Engineer: A glutamine on a helix of the target sits at the center of this site, and I want to know what surrounds it. The target is an YciI-like protein from Neobacillus, and the binder is a nanobody. Here are the starting sequences.
Target: MEQLYFLETAIPKKENWLQNMTEEEKAVMAQHFAYVNQLFSEGKIFFSGACTDGAMGIIIYQAESYESAFEMFQNDPLVKSGITNTDLHPFKAGHMQ
Starting nanobody: QVQLVESGGGLVQPGGSLRLSCAASGSISSITVRGWYRQAPGKQRELVAHITNTGNTVYADSVKGRFTISRDNAKNTVYLQMNSLKPEDTAVYYCNENDVEYDGDGGYFEIVYVSWGQGTQVTVSS

Predicted complex (target, then binder):
């Protein structure tokens, strides 16, 4: 099956947010990491990571269509919560090691 | 290690109800995410619902309004109440727990352990 790639971005709404999270925000992030970890183990995530300076986090989904990727995006606990600014974009992988 | 023991599956008619239980032997982190994934024959495993140790819940859109996840701290047990069951809910349901650490100084989260139950069959006959 041909795979397409889709980039989810997550940008904090506040400076130093990751160092100063509320208990509710910590719970949402824990649920987000659990979700991402499971999708990765199922082969649905090509790559995920975060800027070490806190600028953003990213997920690159592997999916057969935009609609499939958008469903995974919408079900991300981080996206549902609204505690970060999140977006989904078609993505083309360029170079990888 | 955290061991998960699931129960409550079975055969039910469409429109019926079942309650799944997932008991854990303990917790090794201050943040836990426990819930269920399900896998129907020929399909990928999918999230059904999960709940944190502080009570935050997440539901798949396909079960929202019909399923309720809850926890009993005294028994270290999480429950999934499944109402208005449909043939499409037929699957093996796997309890799962992610034990998570948060490092505020480093600004990151780390999954320390992932635990799975043995799975329990739910069959909704048509």

Analyst: That glutamine is the target's Gln31. In the starting model, five binder residues reach it: Val33 in CDR1, and His50, Thr52, Asn56 and Val58 in CDR2. CDR3 covers neighboring ground, with Phe109 and Ile111 meeting the target's Phe33. Both chains are numbered sequentially. The structures are models, and whether each change strengthens or weakens binding is likewise computed, with no laboratory measurement behind it. Each candidate is built from the parent, the best design so far, and replaces it only if it is predicted to bind better.

Engineer: Take the first candidate, Thr57Ser in CDR2 with Phe109Ile in CDR3. What do the old residues do?

Analyst: Thr57 only grazes the target's Gln31, while Phe109 lies against target residues Met21, Lys26, Met29 and Phe33. Predicted binding is weaker, so the parent stays. Ser57 keeps the same faint contact, but Ile109 holds no lasting contact with the target. Losing the broad aromatic contact is a plausible reason, though the two substitutions are not separated.

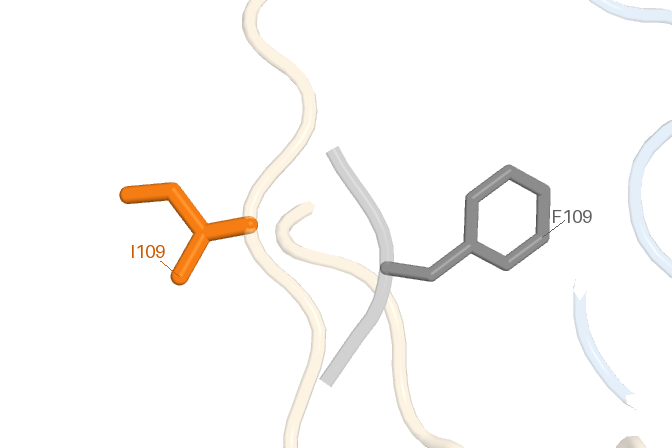
Phe109Ile, with the old side chain gray and the new one orange; no target residue, which would be blue, is close enough to be drawn. Dashes in these pictures mark polar contacts in a single prediction; the description keeps to bonds found in a majority of the models.

Engineer: Next, His50Tyr in CDR2 and Ile111Met in CDR3, on the same parent. What is at stake?

Analyst: His50 hydrogen-bonds to the target's Gln31 and rests on it; Ile111 sits against the target's Phe33 and Asn37. The candidate comes out far behind in the prediction. The model gives no reliable placement for either new side chain, so contacts cannot say which one hurts, or how. The parent is unchanged.

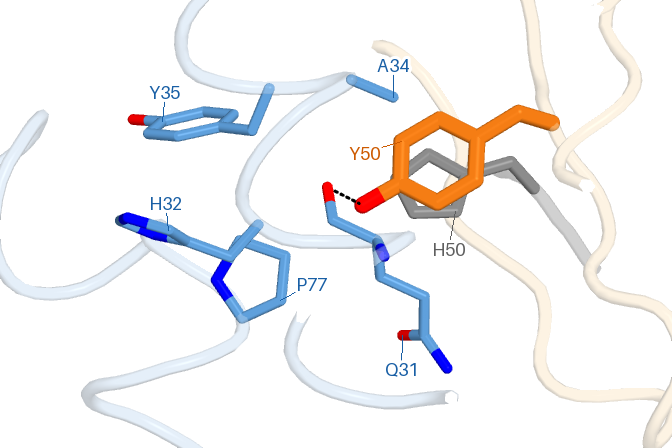
His50Tyr, with the target's Gln31, His32, Ala34, Tyr35 and Pro77.

Engineer: Now a charged and a polar residue in CDR3: Gly104Arg with Phe109Asn. What do they replace?

Analyst: Gly104 brushes the target's Leu18 and Gln19, and Phe109 has the broad contact described earlier. Predicted affinity is essentially level, and the parent is kept. Neither new side chain holds the target steadily, yet the whole binder shifts. Ile31 now meets the target's Lys26, Thr54 meets its Glu23, and the backbone of Arg45 hydrogen-bonds to its Gln38. In exchange, Val33 loses the target's Ala34, Asn56 loses its Ala27, and Tyr59 loses a backbone hydrogen bond to its Lys80. The new contacts may offset the lost ones.

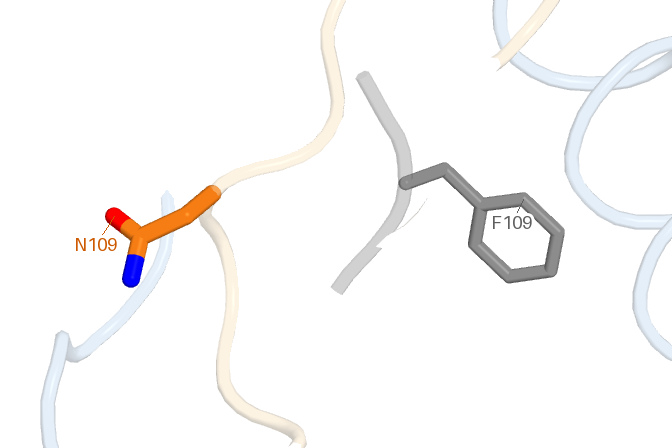
Phe109Asn, with the old binder laid onto the new pose and no target residue close enough to be drawn.

Engineer: What about Gly106Val and Phe109Leu, both in CDR3?

Analyst: Gly106 lightly touches the target's Gln19, and Phe109 is again the large contact. By the model, this candidate is less likely to bind than the parent, which remains in place. Val106 brushes the target's Gln19 and Thr52. Leu109 keeps Met21, Met29 and Phe33 but loses Lys26. One possible reason is that leucine has no aromatic ring to interact with the lysine's positive charge.

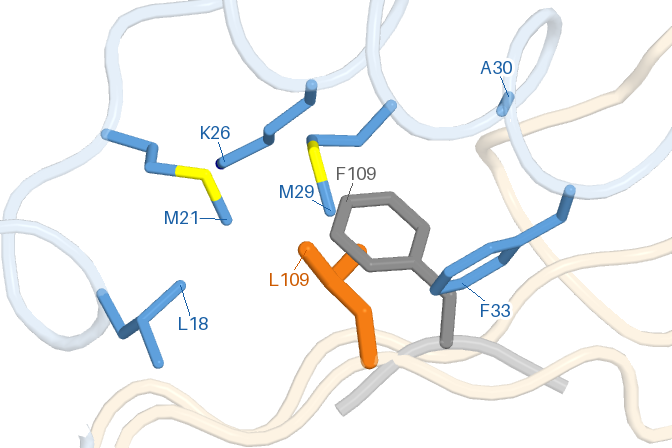
Phe109Leu, with the target's Leu18, Met21, Lys26, Met29, Ala30 and Phe33.

Engineer: Staying in CDR3, consider Gly106Ser with Tyr108Phe. Does either old residue do much?

Analyst: Very little: Gly106 has its light touch on the target's Gln19, and Tyr108 has no stable target contact. Predicted binding is stronger, so both substitutions are carried forward into a new parent. The backbone of Ser106 now hydrogen-bonds to the target's Gln19, and Phe108 rests against its Thr52. Phenylalanine lacks tyrosine's hydroxyl, which may ease that contact, but the gain belongs to the pair.

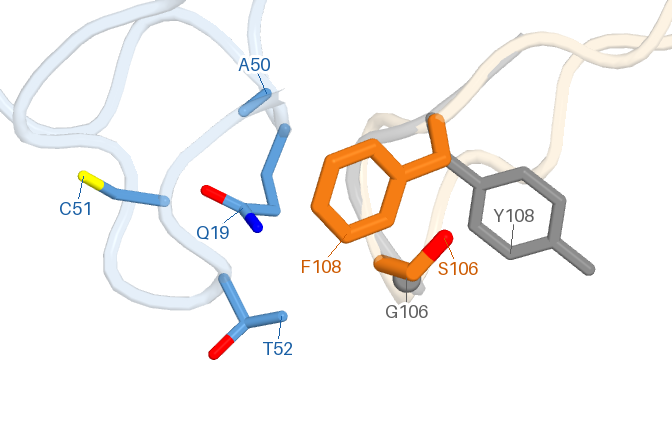
Tyr108Phe and Gly106Ser, with the target's Gln19, Ala50, Cys51 and Thr52.

Engineer: On this new parent, try His50Ile in CDR2 and Gly104Ser in CDR3. What do those positions touch now?

Analyst: In the new parent, His50 makes only slight contact with the target's Gln31, Ala34 and Tyr35, and Gly104 brushes its Gln19. Predicted affinity falls steeply, and the parent stands. Neither replacement is placed with confidence, so the contacts offer no explanation. Isoleucine does remove the histidine's polar ring, but the pairing leaves its share of the loss open.

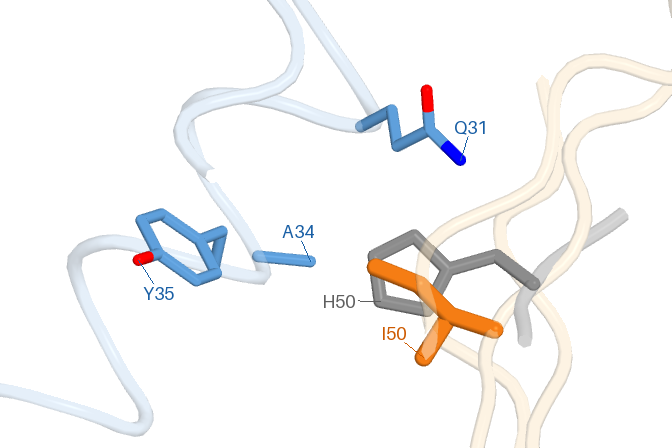
His50Ile, with the target's Gln31, Ala34 and Tyr35.

Engineer: Then two neighbors in CDR2, Ile51Leu and Thr52Tyr. What do they contact?

Analyst: Ile51 just reaches the target's Gln31; Thr52 sits snugly on its Ala27 and Gln31. The candidate is much less likely to bind, by the model, and is not carried forward. The new side chains have no trustworthy pose. Tyrosine is far larger than threonine, so crowding at position 52 is a reasonable suspicion, no more.

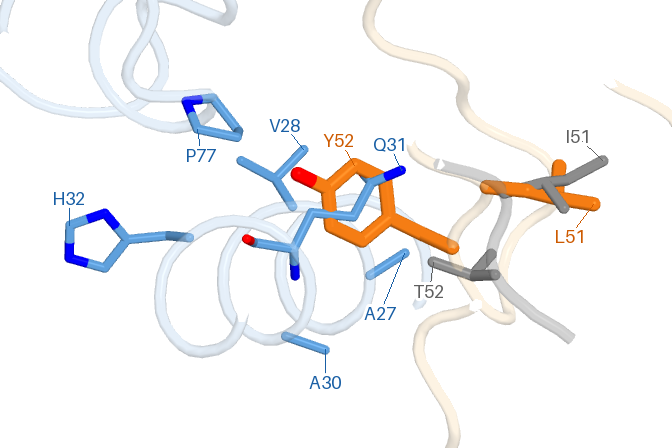
Thr52Tyr and Ile51Leu laid onto the earlier design's pose, with the target's Ala27, Val28, Ala30, Gln31, His32 and Pro77.

Engineer: His50Tyr comes back here, this time with Tyr102Asp in CDR3. What does Tyr102 contribute?

Analyst: Its side chain hydrogen-bonds to the backbone of the target's Leu18 and rests on its Lys26, while His50 has the slight contacts already noted. In the prediction this candidate lands far behind the parent, which is retained. Again, neither new residue is reliably positioned. Aspartate's charge is opposite to that of Lys26, so charge at that contact does not account for the loss.

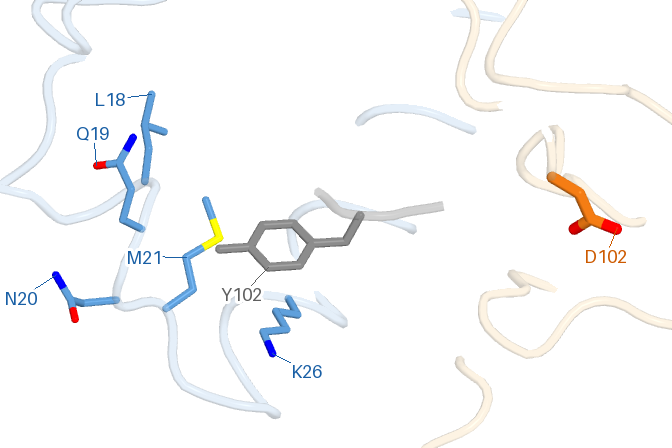
Tyr102Asp laid onto the earlier design's pose, with the target's Leu18, Gln19, Asn20, Met21 and Lys26.

Engineer: CDR2 could also take a long, charged side chain: Asn56Arg, together with Thr57Ile. What is there before?

Analyst: Asn56 lies on the target's Ala27, and its backbone hydrogen-bonds to Gln31; Thr57 grazes that same glutamine. Predicted binding is weaker, and the parent holds. Yet Arg56 gains a salt bridge with the target's Glu24, touches its Ala27, Val28 and Gln31, keeps the backbone hydrogen bond and adds another hydrogen bond to Gln31. Ile57 still only grazes Gln31, and Val58 loses its contact there. The visible contacts do not explain the result, a reminder that more contacts need not mean better predicted binding.

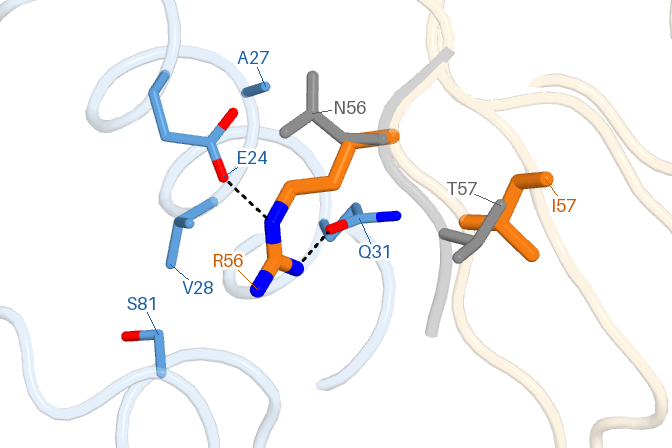
Asn56Arg and Thr57Ile, with the target's Glu24, Ala27, Val28, Gln31 and Ser81.

Engineer: Consider Val58Asp in CDR2, with Phe108Tyr restoring the starting residue in CDR3. What does the parent have there?

Analyst: Val58 touches the target's Gln31 and Pro77, and Phe108 touches its Thr52. Predicted affinity hardly moves, so the parent continues. Asp58 keeps Pro77 and forms a salt bridge with the target's Lys80, but the binder's Asp61 loses its own salt bridge to that lysine. Tyr108 loses steady contact. Exchanging one salt bridge for another may be why little changes.

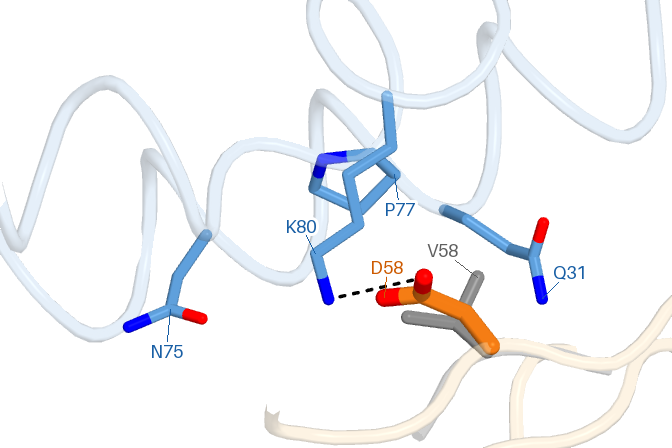
Val58Asp, with the target's Gln31, Asn75, Pro77 and Lys80.

Engineer: Now Phe108Trp with Ile111Glu in CDR3. Which target residues are involved?

Analyst: Phe108 meets Thr52 of the target, and Ile111 meets its Phe33 and Asn37. The predicted loss of binding is large, and the parent is untouched. No dependable pose exists for either replacement. Glutamate would bring a negative charge to a spot where isoleucine meets an aromatic ring, a likely mismatch, but the tryptophan may also contribute.

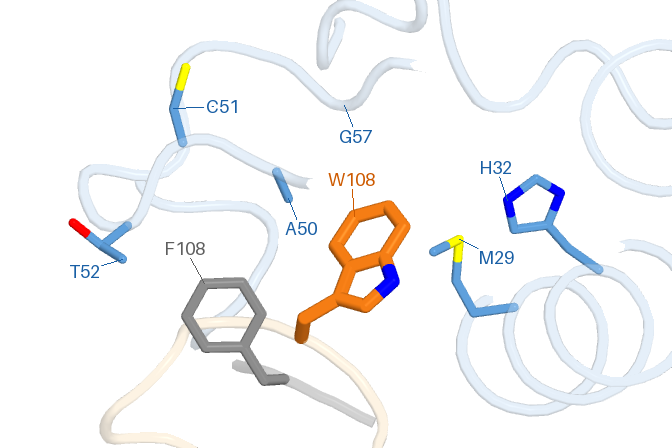
Phe108Trp, with the target's Met29, His32, Ala50, Cys51, Thr52 and Gly57.

Engineer: What if CDR2 turns greasier, with Thr52Leu and Asn56Leu?

Analyst: Thr52 rests on the target's Ala27 and Gln31, and Asn56 adds its contact with Ala27 and the backbone hydrogen bond to Gln31. The candidate falls well behind in the prediction, leaving the parent as it was. Its new side chains cannot be placed confidently. Both leucines replace polar residues beside a polar glutamine, which may suit the site poorly.

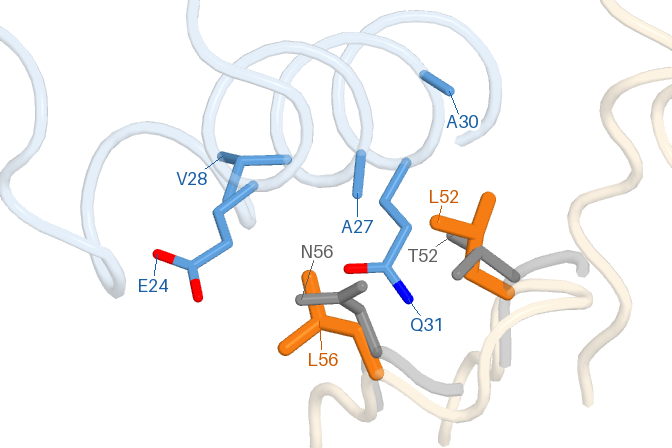
Asn56Leu and Thr52Leu, with the target's Glu24, Ala27, Val28, Ala30 and Gln31.

Engineer: In CDR3, Gly107Val and Phe108Ser move bulk from one position to its neighbor. What did the old pair touch?

Analyst: Gly107 skims the target's Leu18, Gln19 and Met21, while Phe108 sits on its Thr52. The prediction shows no real difference in binding, and the parent stays. Val107 settles against the target's Leu18, Ser108 has no steady contact, and Tyr102 additionally meets its Met21. The new nonpolar contacts may compensate for the lost phenylalanine.

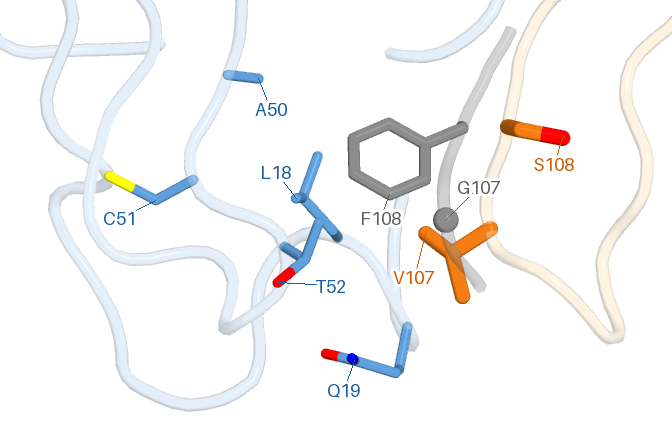
Gly107Val and Phe108Ser, with the target's Leu18, Gln19, Ala50, Cys51 and Thr52.

Engineer: Asn56Leu again, now with Ser106Tyr in CDR3. What could be lost?

Analyst: Asn56 has its contact with the target's Ala27 and backbone hydrogen bond to Gln31; Ser106 has the backbone hydrogen bond to Gln19. By the model, the candidate is less likely to bind, so it is set aside. Leu56 keeps the hydrogen bond to Gln31 and touches Ala27, Val28 and Gln31. Tyr106 merely brushes Leu18 of the target. The missing hydrogen bond to Gln19 is one plausible cause.

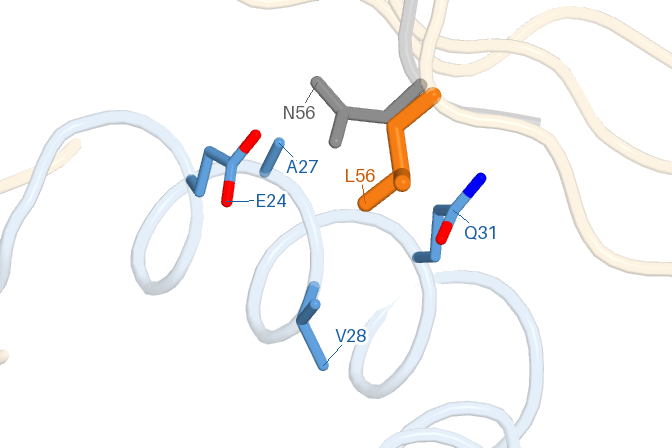
Asn56Leu, with the target's Glu24, Ala27, Val28 and Gln31.

Engineer: How about Tyr102Arg with Gly104Phe in CDR3?

Analyst: Tyr102 supplies the side-chain hydrogen bond to the backbone of the target's Leu18 and lies on its Lys26; Gly104 brushes Gln19. Predicted binding is about equal, and the parent is kept. Arg102 retains both contacts, although its positive charge sits close to that of Lys26. Phe104 finds no lasting contact, while Phe108 also reaches the target's Ala50. The preserved hydrogen bond may help balance the repulsion.

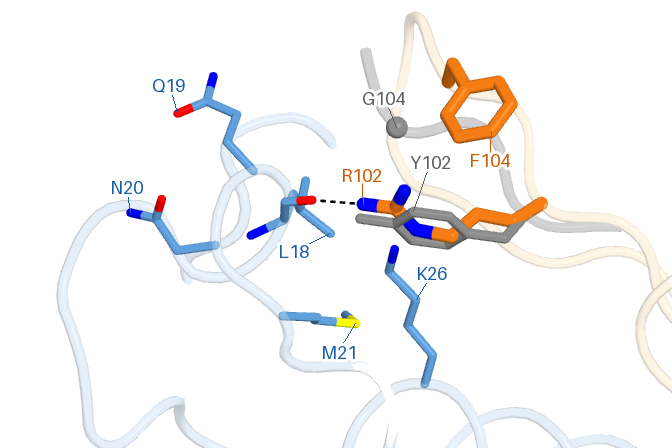
Tyr102Arg and Gly104Phe, with the target's Leu18, Gln19, Asn20, Met21 and Lys26.

Engineer: Next, Tyr59Val in CDR2 and Gly107Arg in CDR3. What are the starting contacts?

Analyst: Tyr59 slightly touches the target's Lys80, and Gly107 skims Leu18, Gln19 and Met21. The candidate comes out neither ahead nor behind in any meaningful way, so the parent remains. The backbone of Val59 hydrogen-bonds to Lys80, Arg107 lies along the target's Leu18 and Gln19, and Tyr102 gains Met21. Phe108 loses Thr52, which may offset those gains.

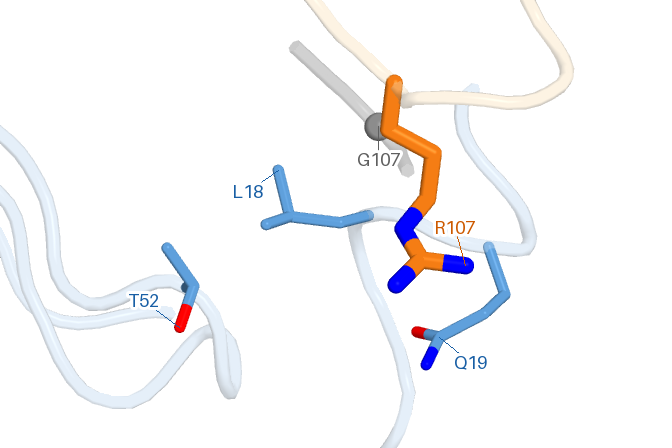
Gly107Arg, with the target's Leu18, Gln19 and Thr52.

Engineer: Consider Ser29Gly in CDR1 with Val58Asn in CDR2. Do both positions face the target?

Analyst: Only Val58 does, against the target's Gln31 and Pro77; Ser29 has no stable contact. Predicted affinity rises, and both substitutions join the parent. Gly29 still makes no steady contact. Asn58 gives up Gln31 but keeps Pro77 and hydrogen-bonds to the target's Lys80. A polar side chain probably suits that lysine better than valine does, though the effect of Gly29 is not isolated.

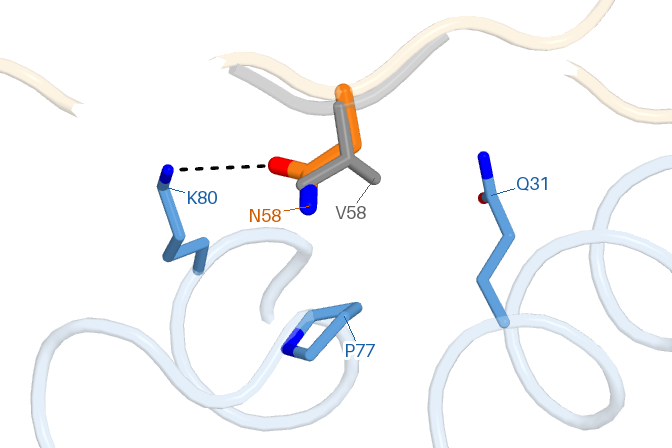
Val58Asn, with the target's Gln31, Pro77 and Lys80.

Engineer: On that updated parent, what about Val33Ile in CDR1 and Asp105Ser in CDR3?

Analyst: Val33 lies against the target's Ala30, Gln31 and Ala34, and Asp105 brushes its Gln19. Predicted binding is much weaker, and the parent survives. Ile33 keeps all three contacts, and the backbone of Ser105 gains a hydrogen bond to Gln19. Tyr102 also gains Met21, and Phe109 gains Ala30. Elsewhere, Thr52 loses Ala27, Asn58 loses its hydrogen bond to Lys80, and Val100 loses Ala30. Isoleucine's extra bulk may disturb its surroundings, but the pair cannot be untangled.

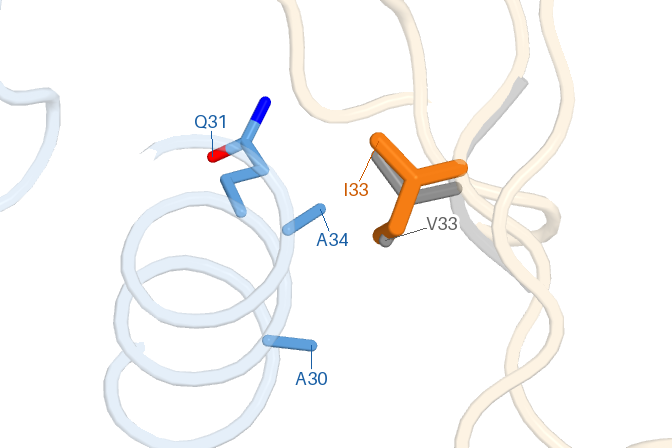
Val33Ile, with the target's Ala30, Gln31 and Ala34.

Engineer: Which design stands at the end, and what does it carry?

Analyst: The parent from the Ser29Gly and Val58Asn step is the overall best. It also carries Gly106Ser and Tyr108Phe, and its predicted binding is far stronger than the starting design's. The model places its interface with confidence.
Final nanobody: QVQLVESGGGLVQPGGSLRLSCAASGSIGSITVRGWYRQAPGKQRELVAHITNTGNTNYADSVKGRFTISRDNAKNTVYLQMNSLKPEDTAVYYCNENDVEYDGDSGFFEIVYVSWGQGTQVTVSS

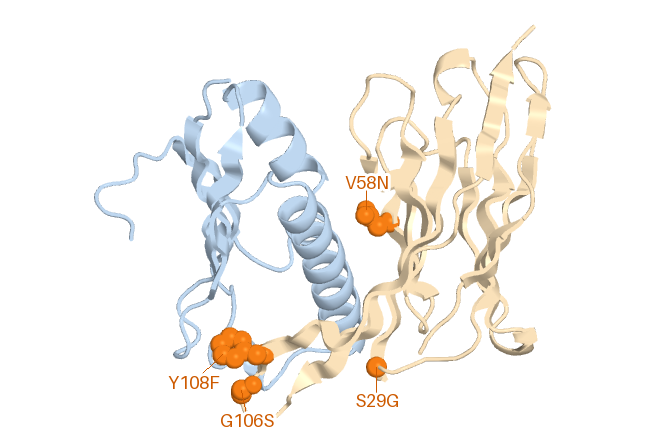
The whole final complex, with the target pale blue, the binder pale orange and the side chains that differ from the start shown as orange spheres.

Engineer: So what does this target want from a binder?

Analyst: Around the target's Gln31, the predictions favor compact Val33, His50, small polar Thr52 and Asn56. Every tested replacement at these positions appears in a weaker pair, though none was tested alone. Bulk at 52 looks especially risky. At 58, asparagine is favored for reaching Lys80; aspartate there is merely level.

In CDR3, the predictions favor Phe109 and Ile111 against the target's Phe33. Isoleucine and leucine at 109 appear in weaker pairs, while asparagine stays level only with a shifted pose. Methionine and glutamate at 111 both appear in far weaker pairs. Tyr102 suits the Leu18 backbone and Lys26; arginine seems tolerated, whereas aspartate appears in a far weaker pair.

Ser106 is favored for its backbone hydrogen bond to Gln19, with valine and tyrosine there both in weaker pairs. Phe108 arrives with that gain but looks replaceable, since tyrosine and serine come out level. Position 107 accepts valine or arginine without a clear gain.

What to avoid, then, is bulk at 52, a charge at 111, and counting contacts as proof: Arg56 adds several and still comes out behind in the prediction.